The target is a YfiR/HmsC family protein from Flavobacteriaceae.

Target sequence: MPENIQAALLPKVLKFNSELSEKVKIKMLIVYDNNSLNTKDKFFKELKGVMEIKAIRSIELDETISGYDLVYFMPGLADLAIICKSQKILSVTGISQYVEEGKISLGFGIQNNKPKIFVNLTSLDEEGQSFSSDILRIAKIFN

Starting minibinder: QEDEEERRMRRRFREFLKRVERLAERFAKSGVDPRRFRRFFKSMMRRFLEEMQEEQEERLAKRAESSQ

In silico complex, binder last:
Amino acid sequence: MPENIQAALLPKVLKFNSELSEKVKIKMLIVYDNNSLNTKDKFFKELKGVMEIKAIRSIELDETISGYDLVYFMPGLADLAIICKSQKILSVTGISQYVEEGKISLGFGIQNNKPKIFVNLTSLDEEGQSFSSDILRIAKIFN
Amino acid sequence: QEDEEERRMRRRFREFLKRVERLAERFAKSGVDPRRFRRFFKSMMRRFLEEMQEEQEERLAKRAESSQ
């Protein structure tokens, strides 16, 4: 899924999250590595004016992410998303397969040649997160 | 200079291992499935080793360019 489309959708989707909908400032952490440096920079630029964003290399990830409201994992980094379940933080991806597999809770992908939102309910519960029924009606749901 | 770089790399590895150890303790307290932690650890270690190798390759390439 192109980064600019994800950047347009993500803030709107977050308005349906029960824990985040009332926040004045949403803090996002982007986790990346050398393979996603350019993609990370583009995504960061698209979202910088919309929310508070930091980016960290995957190998620098540690236990001190509890100040973030969500963590976005670049491709290839889904196994690191277990930290979001340990610390009750929303995990996000542009790779719908990670959501289907239950590694990441919220994702963006293509279905029938159209942008689609993907949600895994088991992963979401493990992260202490919930979305209103309005978004869950239009998302593709996995358990 | 090589000794200094080796000491720096060894220190980075120790700091990385300490970071992973703290994460493991956090995961144990949170009730996360041990299989998920093992995958997490393998992924972190693989990426650390890849970055170390890439840094070494970049260092060697820069030395080759400046040998003129």
């Amino acid at each position: 899924m192109p980064e600019n489309i994800q950047a347009a959708l993500l803030p709107k989707v977050l308005k349906f999250n029960s824990e985040l909908s009332e926040k004045v400032k949403i803090k996002m952490l982007i986790v990346y590595d050398n393979n996603s440096l350019n993609t990370k920079d583009k995504f960061f630029k698209e979202l910088k004016g919309v929310m508070e964003i930091k980016a960290i290399r995957s190998i620098e990830l540690d236990e001190t992410i509890s100040g973030y409201d969500l963590v976005y994992f670049m491709p290839g980094l889904a196994d690191l998303a277990i930290i979001c379940k340990s610390q009750k933080i929303l995990s996000v991806t542009g790779i719908s397969q990670y959501v289907e597999e239950g590694k990441i809770s919220l994702g963006f992908g293509i279905q029938n040649n159209k942008p689609k939102i993907f949600v895994n309910l088991t992963s979401l519960d493990e992260e202490g997160q919930s979305f209103s029924s309005d978004i869950l009606r239009i998302a593709k749901i996995f358990n | 200079q090589e000794d200094e770089e080796e000491r720096r790399m060894r220190r980075r590895f120790r700091e990385f291992l300490k970071r992973v150890e703290r994460l493991a303790e956090r995961f144990a307290k949170s009730g996360v499935d041990p299989r998920r932690f093992r995958r997490f650890f393998k992924s972190m270690m693989r990426r650390f080793l890849e970055e170390m190798q890439e840094e070494q390759e970049e260092r060697l390439a820069k030395r080759a360019e400046s040998s003129q």

Every structure and binding outcome here is a prediction from modeled complexes, not a measurement.

## Round 1: Leu23, Ser30, Met44

What happens with arginine in place of the binder's Leu23, glutamine in place of Ser30 and isoleucine in place of Met44? In helix 1, Leu23 touches target Asp62, Glu63 and Ile83, and Ser30 touches target Ser86. Met44, in helix 2, meets target Ile59 and Leu80.

Result: The variant ranks far below its parent, the best design so far, and has no reliable pose. Disturbed hydrophobic packing may be responsible.

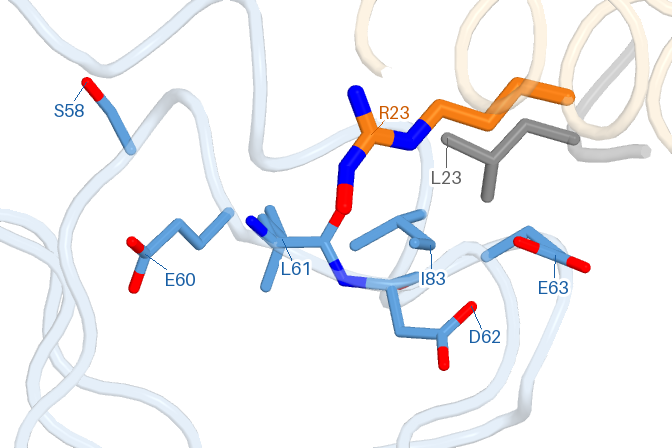
Arginine in place of Leu23 near target Asp62, Glu63 and Ile83, with the old side chain gray, the new one orange and target residues blue. These views use one predicted model apiece and draw its polar contacts as dashes; the discussion ignores those that don't recur across predictions.

## Round 2: Phe16, Arg39, Arg47

How about tryptophan in place of Phe16, histidine in place of Arg39 and asparagine in place of Arg47? The first two only graze target Ile59 and Asp79, respectively. Arg47, in helix 2, salt-bridges to target Asp33, hydrogen-bonds to Gly76's backbone and rests against Leu77.

Result: Predicted affinity falls sharply, and the model cannot place the binder confidently. Short, neutral asparagine probably cannot replace arginine, though the other mutations may contribute.

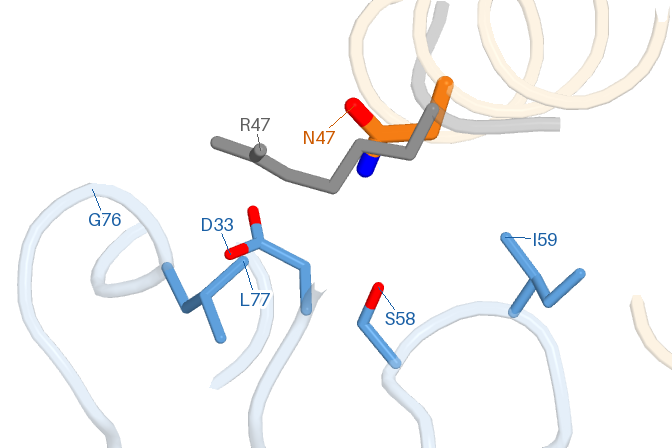
Asparagine in place of Arg47, overlaid on the parent's pose, near target Asp33, Gly76 and Leu77.

## Round 3: Phe27, Arg47

What about serine in place of Phe27 and glycine in place of Arg47? Phe27, in helix 1, lies against Ile82, Ile83 and Ser86 on a target helix, while Arg47 pairs with target Asp33.

Result: By the model, binding is much less likely, and no dependable pose emerges. Losing either the ring or the salt bridge could matter, and glycine also tends to destabilize helices.

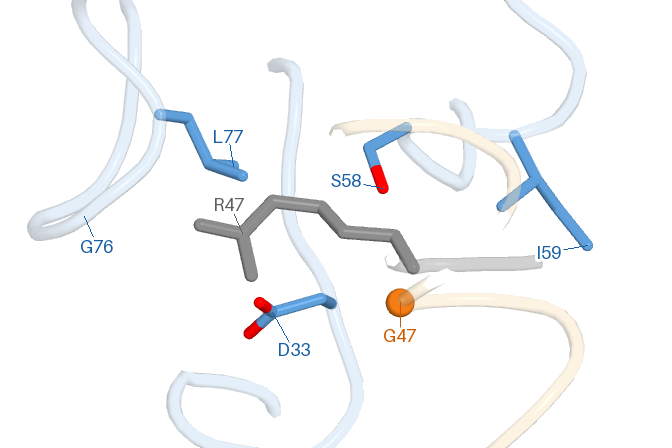
Glycine in place of Arg47, overlaid on the parent's pose, near target Asp33, Gly76 and Leu77.

## Round 4: Ser30, Glu51

What follows from tyrosine in place of Ser30 and isoleucine in place of Glu51? Ser30 touches target Ser86. Glu51, in helix 2, salt-bridges to target Arg57 and leans on Ile59.

Result: This pair ranks far lower, its pose uncertain. Tyrosine may crowd a tight spot, but the two effects cannot be separated.

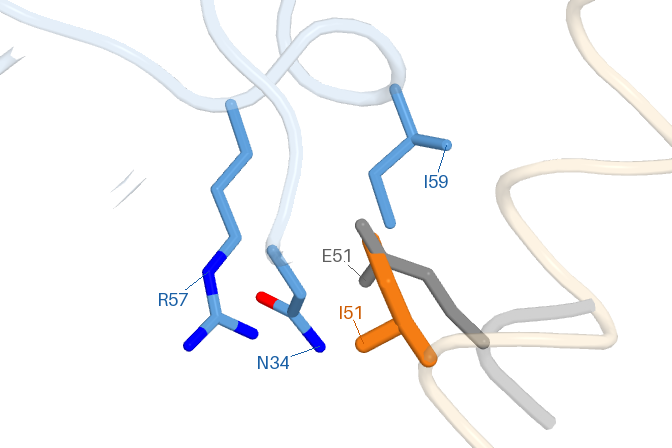
Isoleucine in place of Glu51, near target Asn34, Arg57 and Ile59.

## Round 5: Phe27, Glu51

How does the binder fare with tyrosine in place of Phe27 and serine in place of Glu51? Phe27 covers target Ile82 and Ile83, and Glu51 meets target Arg57 and Ile59.

Result: Predicted affinity drops steeply, with no trustworthy pose. Tyrosine's hydroxyl may suit the greasy patch poorly, or serine may be too small to cover target Ile59.

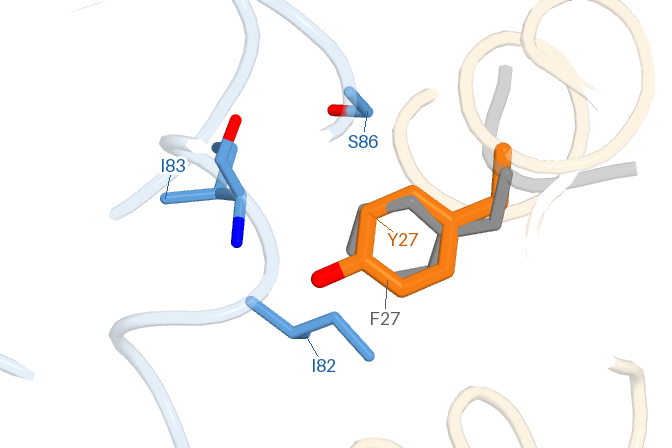
Tyrosine in place of Phe27, near target Ile82, Ile83 and Ser86.

## Round 6: Val32, Ser43

What does asparagine do in place of both Val32 and Ser43? Val32, in the binder's loop, contacts target Ile82 and Ser86. Ser43, in helix 2, brushes target Asp79 and Leu80.

Result: The design ranks much lower and finds no convincing pose. Polar amides are plausibly poor neighbors for the target's Ile82 and Leu80.

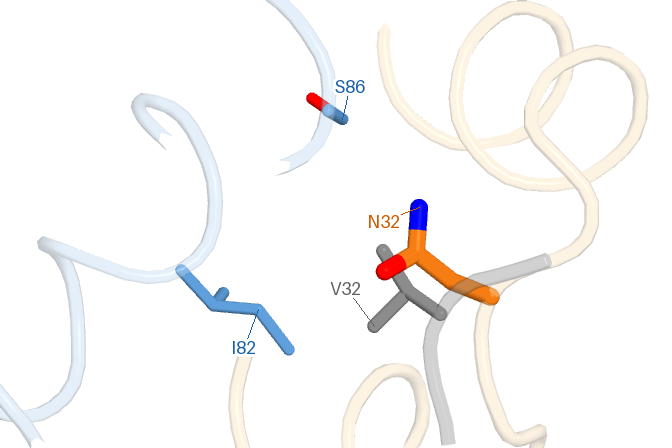
Asparagine in place of Val32, near target Ile82 and Ser86.

## Round 7: Ala24

What about lysine in place of Ala24, a helix 1 residue with no steady target contact?

Result: Predicted affinity rises, and this becomes the parent. Lys24 makes no lasting contact either, and the binder's Val32 and Phe40 lose touch with target Ile82, so the contacts leave the gain unexplained.

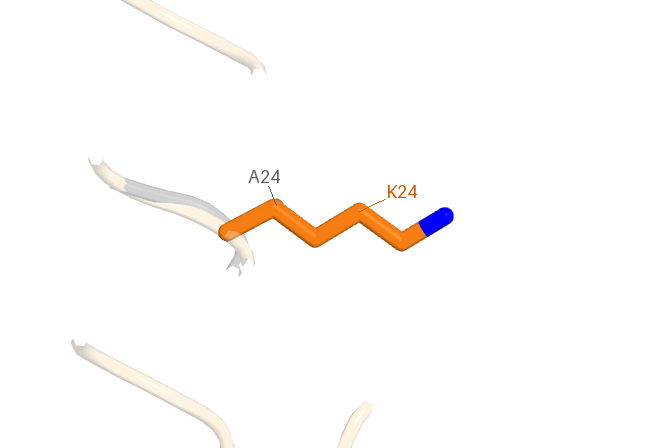
Lysine in place of Ala24, with no target residue close enough to draw.

## Round 8: Phe13, Glu51

What comes of arginine in place of Phe13 and phenylalanine in place of Glu51? Phe13, in helix 1, has no regular partner on the target, while Glu51 engages target Arg57 and Ile59.

Result: The variant ranks higher, and both mutations carry forward. Arg13 stays out of the interface. Phe51 gives up the salt bridge but still meets target Ile59, and the binder's Phe37 and Phe40 pick up target Ile82 as Phe27 loses it. An aromatic ring may suit Ile59, although neither mutation is tested alone.

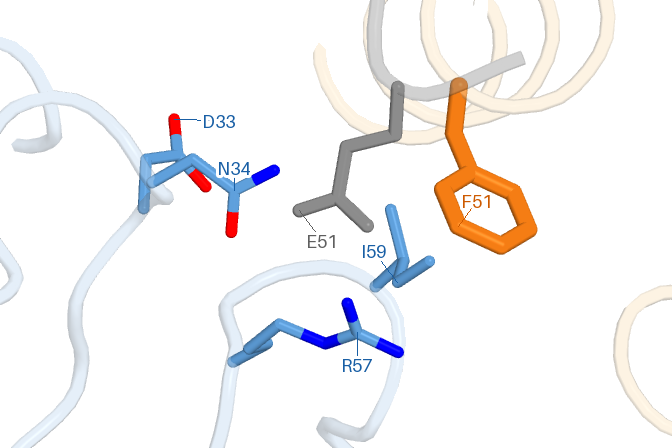
Phenylalanine in place of Glu51, near target Arg57 and Ile59.

## Round 9: Arg47

What is the effect of serine in place of Arg47, which reaches target Asp33, Gly76 and Leu77?

Result: The model finds binding less likely. Ser47 only skims target Ser58, Ile59 and Leu77. With the salt bridge and backbone hydrogen bond both gone, this lone mutation suggests that arginine's length and charge matter.

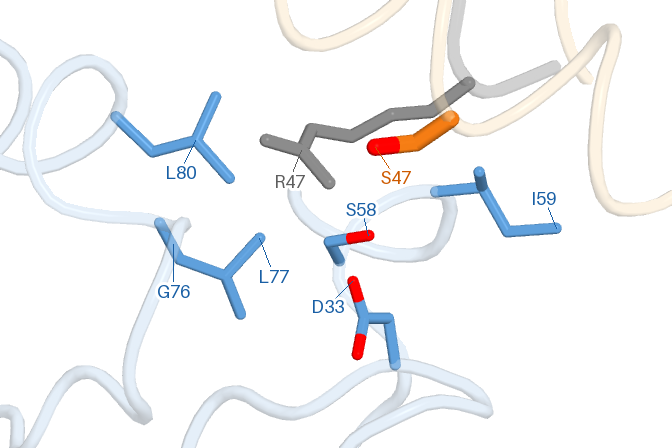
Serine in place of Arg47, near target Asp33, Gly76 and Leu77.

## Round 10: Leu23

How about threonine in place of Leu23, which now rests against target Asp62?

Result: Predicted affinity falls a long way. Thr23 hardly reaches target Asp62, Glu63 or Ile83. Shorter and less favorable in helices, threonine probably fills this space less well.

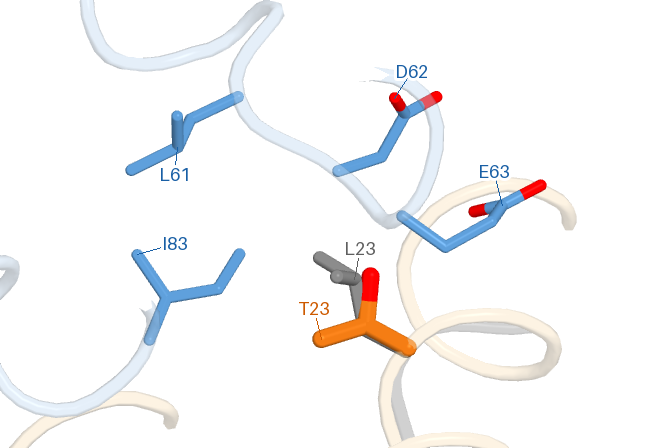
Threonine in place of Leu23, near target Asp62, Glu63 and Ile83.

## Round 11: Phe27

What happens with leucine in place of Phe27, currently against target Ile83 and Ser86?

Result: It ranks lower. Leu27 loses target Ile83 and only grazes Ser86, which the binder's Val32 now touches. Hydrophobicity alone seems insufficient without the ring's reach.

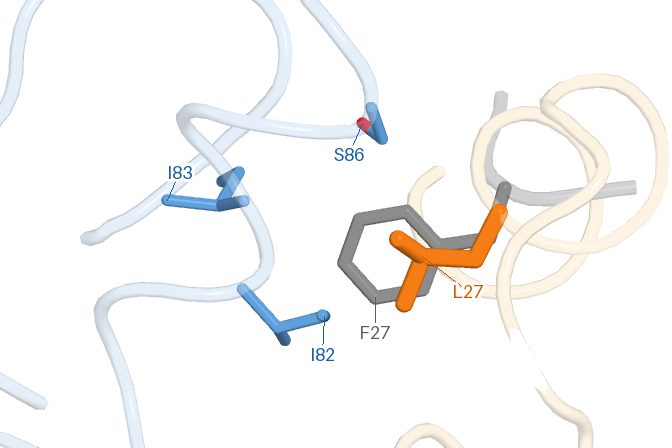
Leucine in place of Phe27, near target Ile82, Ile83 and Ser86.

## Round 12: Phe40, Arg47, Glu54

What about three helix 2 mutations: isoleucine in place of Phe40, serine in place of Arg47 and lysine in place of Glu54? Phe40 sits on target Leu80, Ile82 and Ile83, Arg47 holds target Asp33, and Glu54 brushes target Asn34.

Result: Binding becomes far less likely by the model, and the pose is unresolved. The drop exceeds that of Ser47 alone, perhaps because isoleucine covers less of the hydrophobic patch.

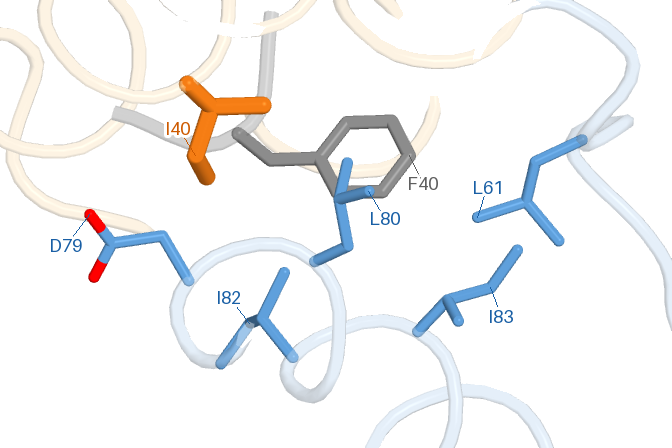
Isoleucine in place of Phe40, near target Leu80, Ile82 and Ile83.

## Round 13: Phe27, Arg47

How do leucine in place of Phe27 and serine in place of Arg47 behave together? The original residues contact target Ile83 and Ser86, and target Asp33, Gly76 and Leu77, respectively.

Result: The combination ranks far lower, with no credible pose. Each mutation costs less alone, so weakening an anchor on both helices appears to compound the loss.

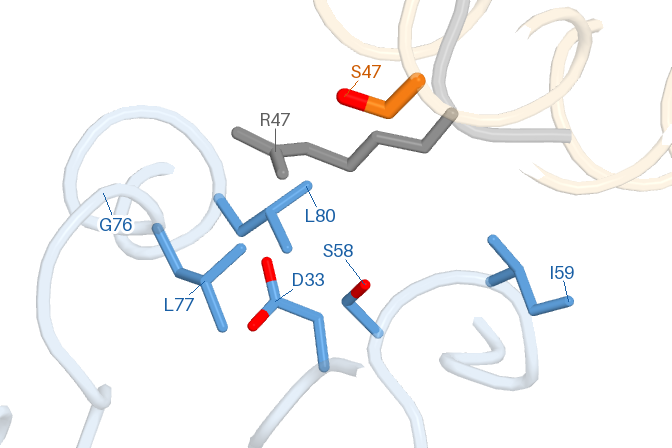
Serine in place of Arg47, near target Asp33, Gly76 and Leu77.

## Round 14: Arg47, Phe48

What follows from leucine in place of Arg47 and tryptophan in place of Phe48? Arg47 pairs with target Asp33, and its helix 2 neighbor Phe48 touches target Ile59.

Result: Predicted affinity falls, and the binder adopts a different pose. Leu47 has no steady contact, while Trp48 meets target Pro2, Ile5, Ile110 and Pro115. Losing the salt bridge while adding bulk may disfavor the original site.

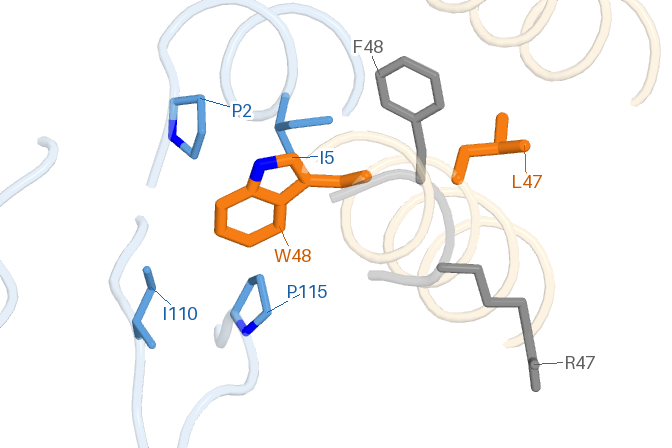
Leucine in place of Arg47 and tryptophan in place of Phe48, with the parent overlaid on the variant's pose, near target Pro2, Ile5, Ile110 and Pro115.

## Round 15: Phe37, Gln56

What about valine in place of Phe37 and arginine in place of Gln56, both in helix 2? Phe37 touches target Ile82 and Ser86, and Gln56 has no consistent contact.

Result: The variant ranks higher and becomes the parent. Neither new residue steadily touches the target, and the binder's Arg36 loses its salt bridge to target Glu126. However, the binder's Phe27 regains target Ile82, while Ser30 hydrogen-bonds to target Ser86 and Val32 settles against it. Valine may give these neighbors room.

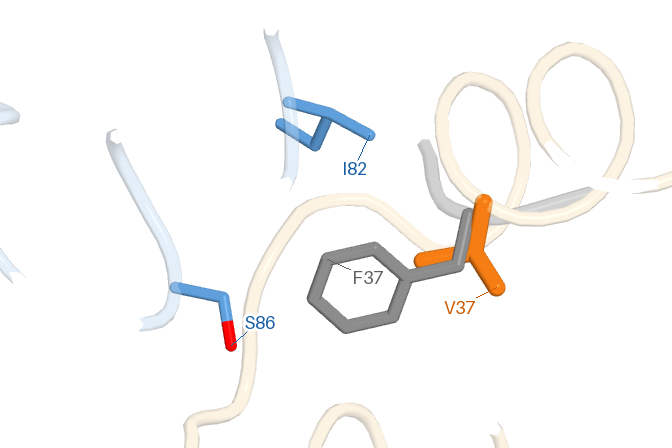
Valine in place of Phe37, near target Ile82 and Ser86.

## Round 16: Leu23, Phe27, Val32

What comes of threonine in place of Leu23, leucine in place of Phe27 and isoleucine in place of Val32? Leu23 touches target Asp62, the other two share target Ile82 and Ser86, and they also reach target Ile83 and Lys85, respectively.

Result: The model rates binding less likely. Leu27 retains only target Ile82, which Ile32 loses. Thr23 hydrogen-bonds to target Glu63's backbone, perhaps explaining why the drop is milder than in round 10, though the parent differs too.

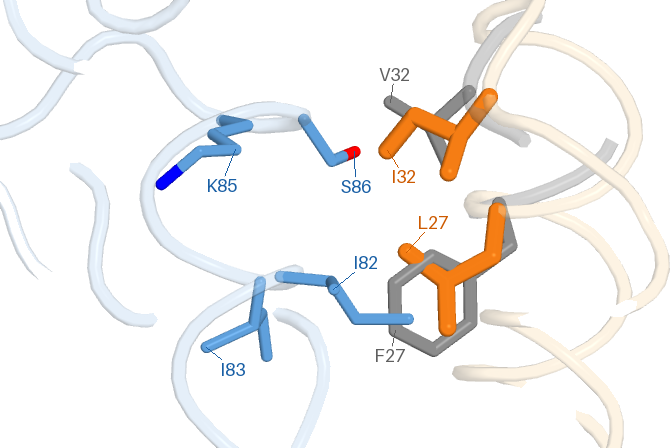
Leucine in place of Phe27 and isoleucine in place of Val32, near target Ile82, Ile83, Lys85 and Ser86.

## Round 17: Arg36, Phe40

How about glutamate in place of Arg36 and valine in place of Phe40? Arg36, in helix 2, touches target Ile82 and the like-charged Lys85. Phe40 covers target Leu61, Leu80 and Ile82.

Result: Predicted affinity falls sharply. Both new residues merely graze the target, and new polar contacts from the binder's Ser43 and Arg47 to target Asp79 do not compensate. Lost aromatic packing is the likelier cause, since glutamate should ease the charge repulsion.

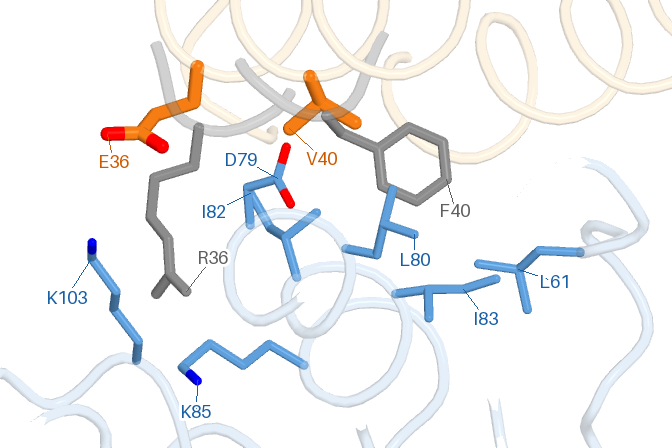
Glutamate in place of Arg36 and valine in place of Phe40, near target Leu61, Leu80, Ile82 and Lys85.

## Round 18: Arg26, Arg36, Ser43

What happens with phenylalanine in place of Arg26, aspartate in place of Arg36 and threonine in place of Ser43? Arg26, in helix 1, hydrogen-bonds to target Gln87. Arg36 meets target Ile82 and Lys85, and Ser43 skims target Asp79 and Leu80.

Result: The design ranks higher, and all three mutations are kept. Phe26 spreads across target Glu63, Ser86 and Gln87, displacing no charge partner, though the binder's Phe27 and Ser30 lose target Ser86. Asp36 keeps target Ile82 without repelling Lys85, and Thr43 settles on target Leu80. The binder's Arg22 also gains a salt bridge to target Asp62. Broader packing and better-matched charge may both help, but no mutation is isolated.

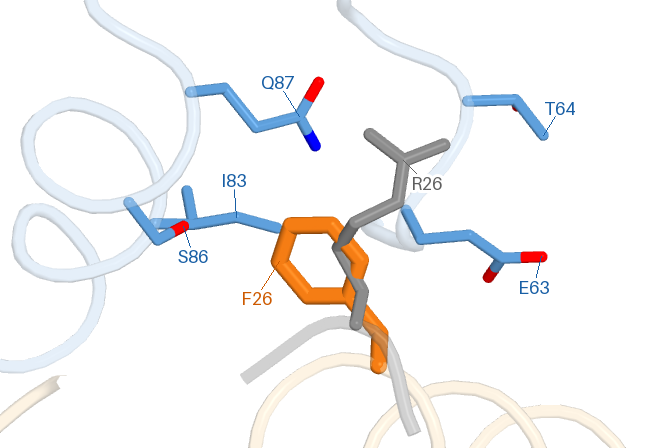
Phenylalanine in place of Arg26, near target Glu63, Ser86 and Gln87.

## What this target wants

The round 18 design is the best overall, ranking far above the start with a confidently predicted interface. It carries Arg13, Lys24, Phe26, Asp36, Val37, Thr43, Phe51 and Arg56.

Final sequence: QEDEEERRMRRRRREFLKRVERLKEFFAKSGVDPRDVRRFFKTMMRRFLEFMQEEREERLAKRAESSQ

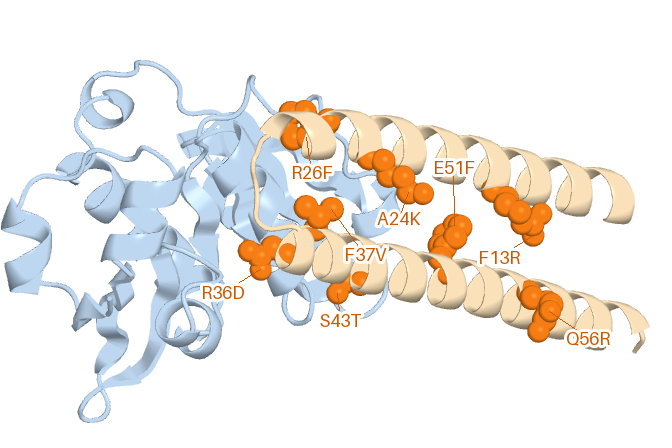
The final complex, with the target pale blue, the binder pale orange and side chains that differ from the start as orange spheres.

The predictions favor broad hydrophobic coverage. The binder's Phe27 and Phe40 cover target Leu61, Leu80, Ile82 and Ile83, helped by Val32 and Thr43. Its Phe16, Met44, Phe48 and Phe51 gather around target Ile59, and Leu23 lies against the target's Asp62–Glu63 loop.

They also favor positive charge opposite the target's acidic residues: binder Arg47 at Asp33, and Arg22 at Asp62 and Glu63. Binder Arg19 hydrogen-bonds to target Ile59's backbone. A ring at binder position 26 and an acid at 36 fit too, though they succeed only in combination.

The predictions argue against shortening the binder's Leu23, shrinking Phe27 or replacing Arg47, each costly on its own. Smaller side chains at 40 also look unfavorable, though that evidence comes only from combined mutations.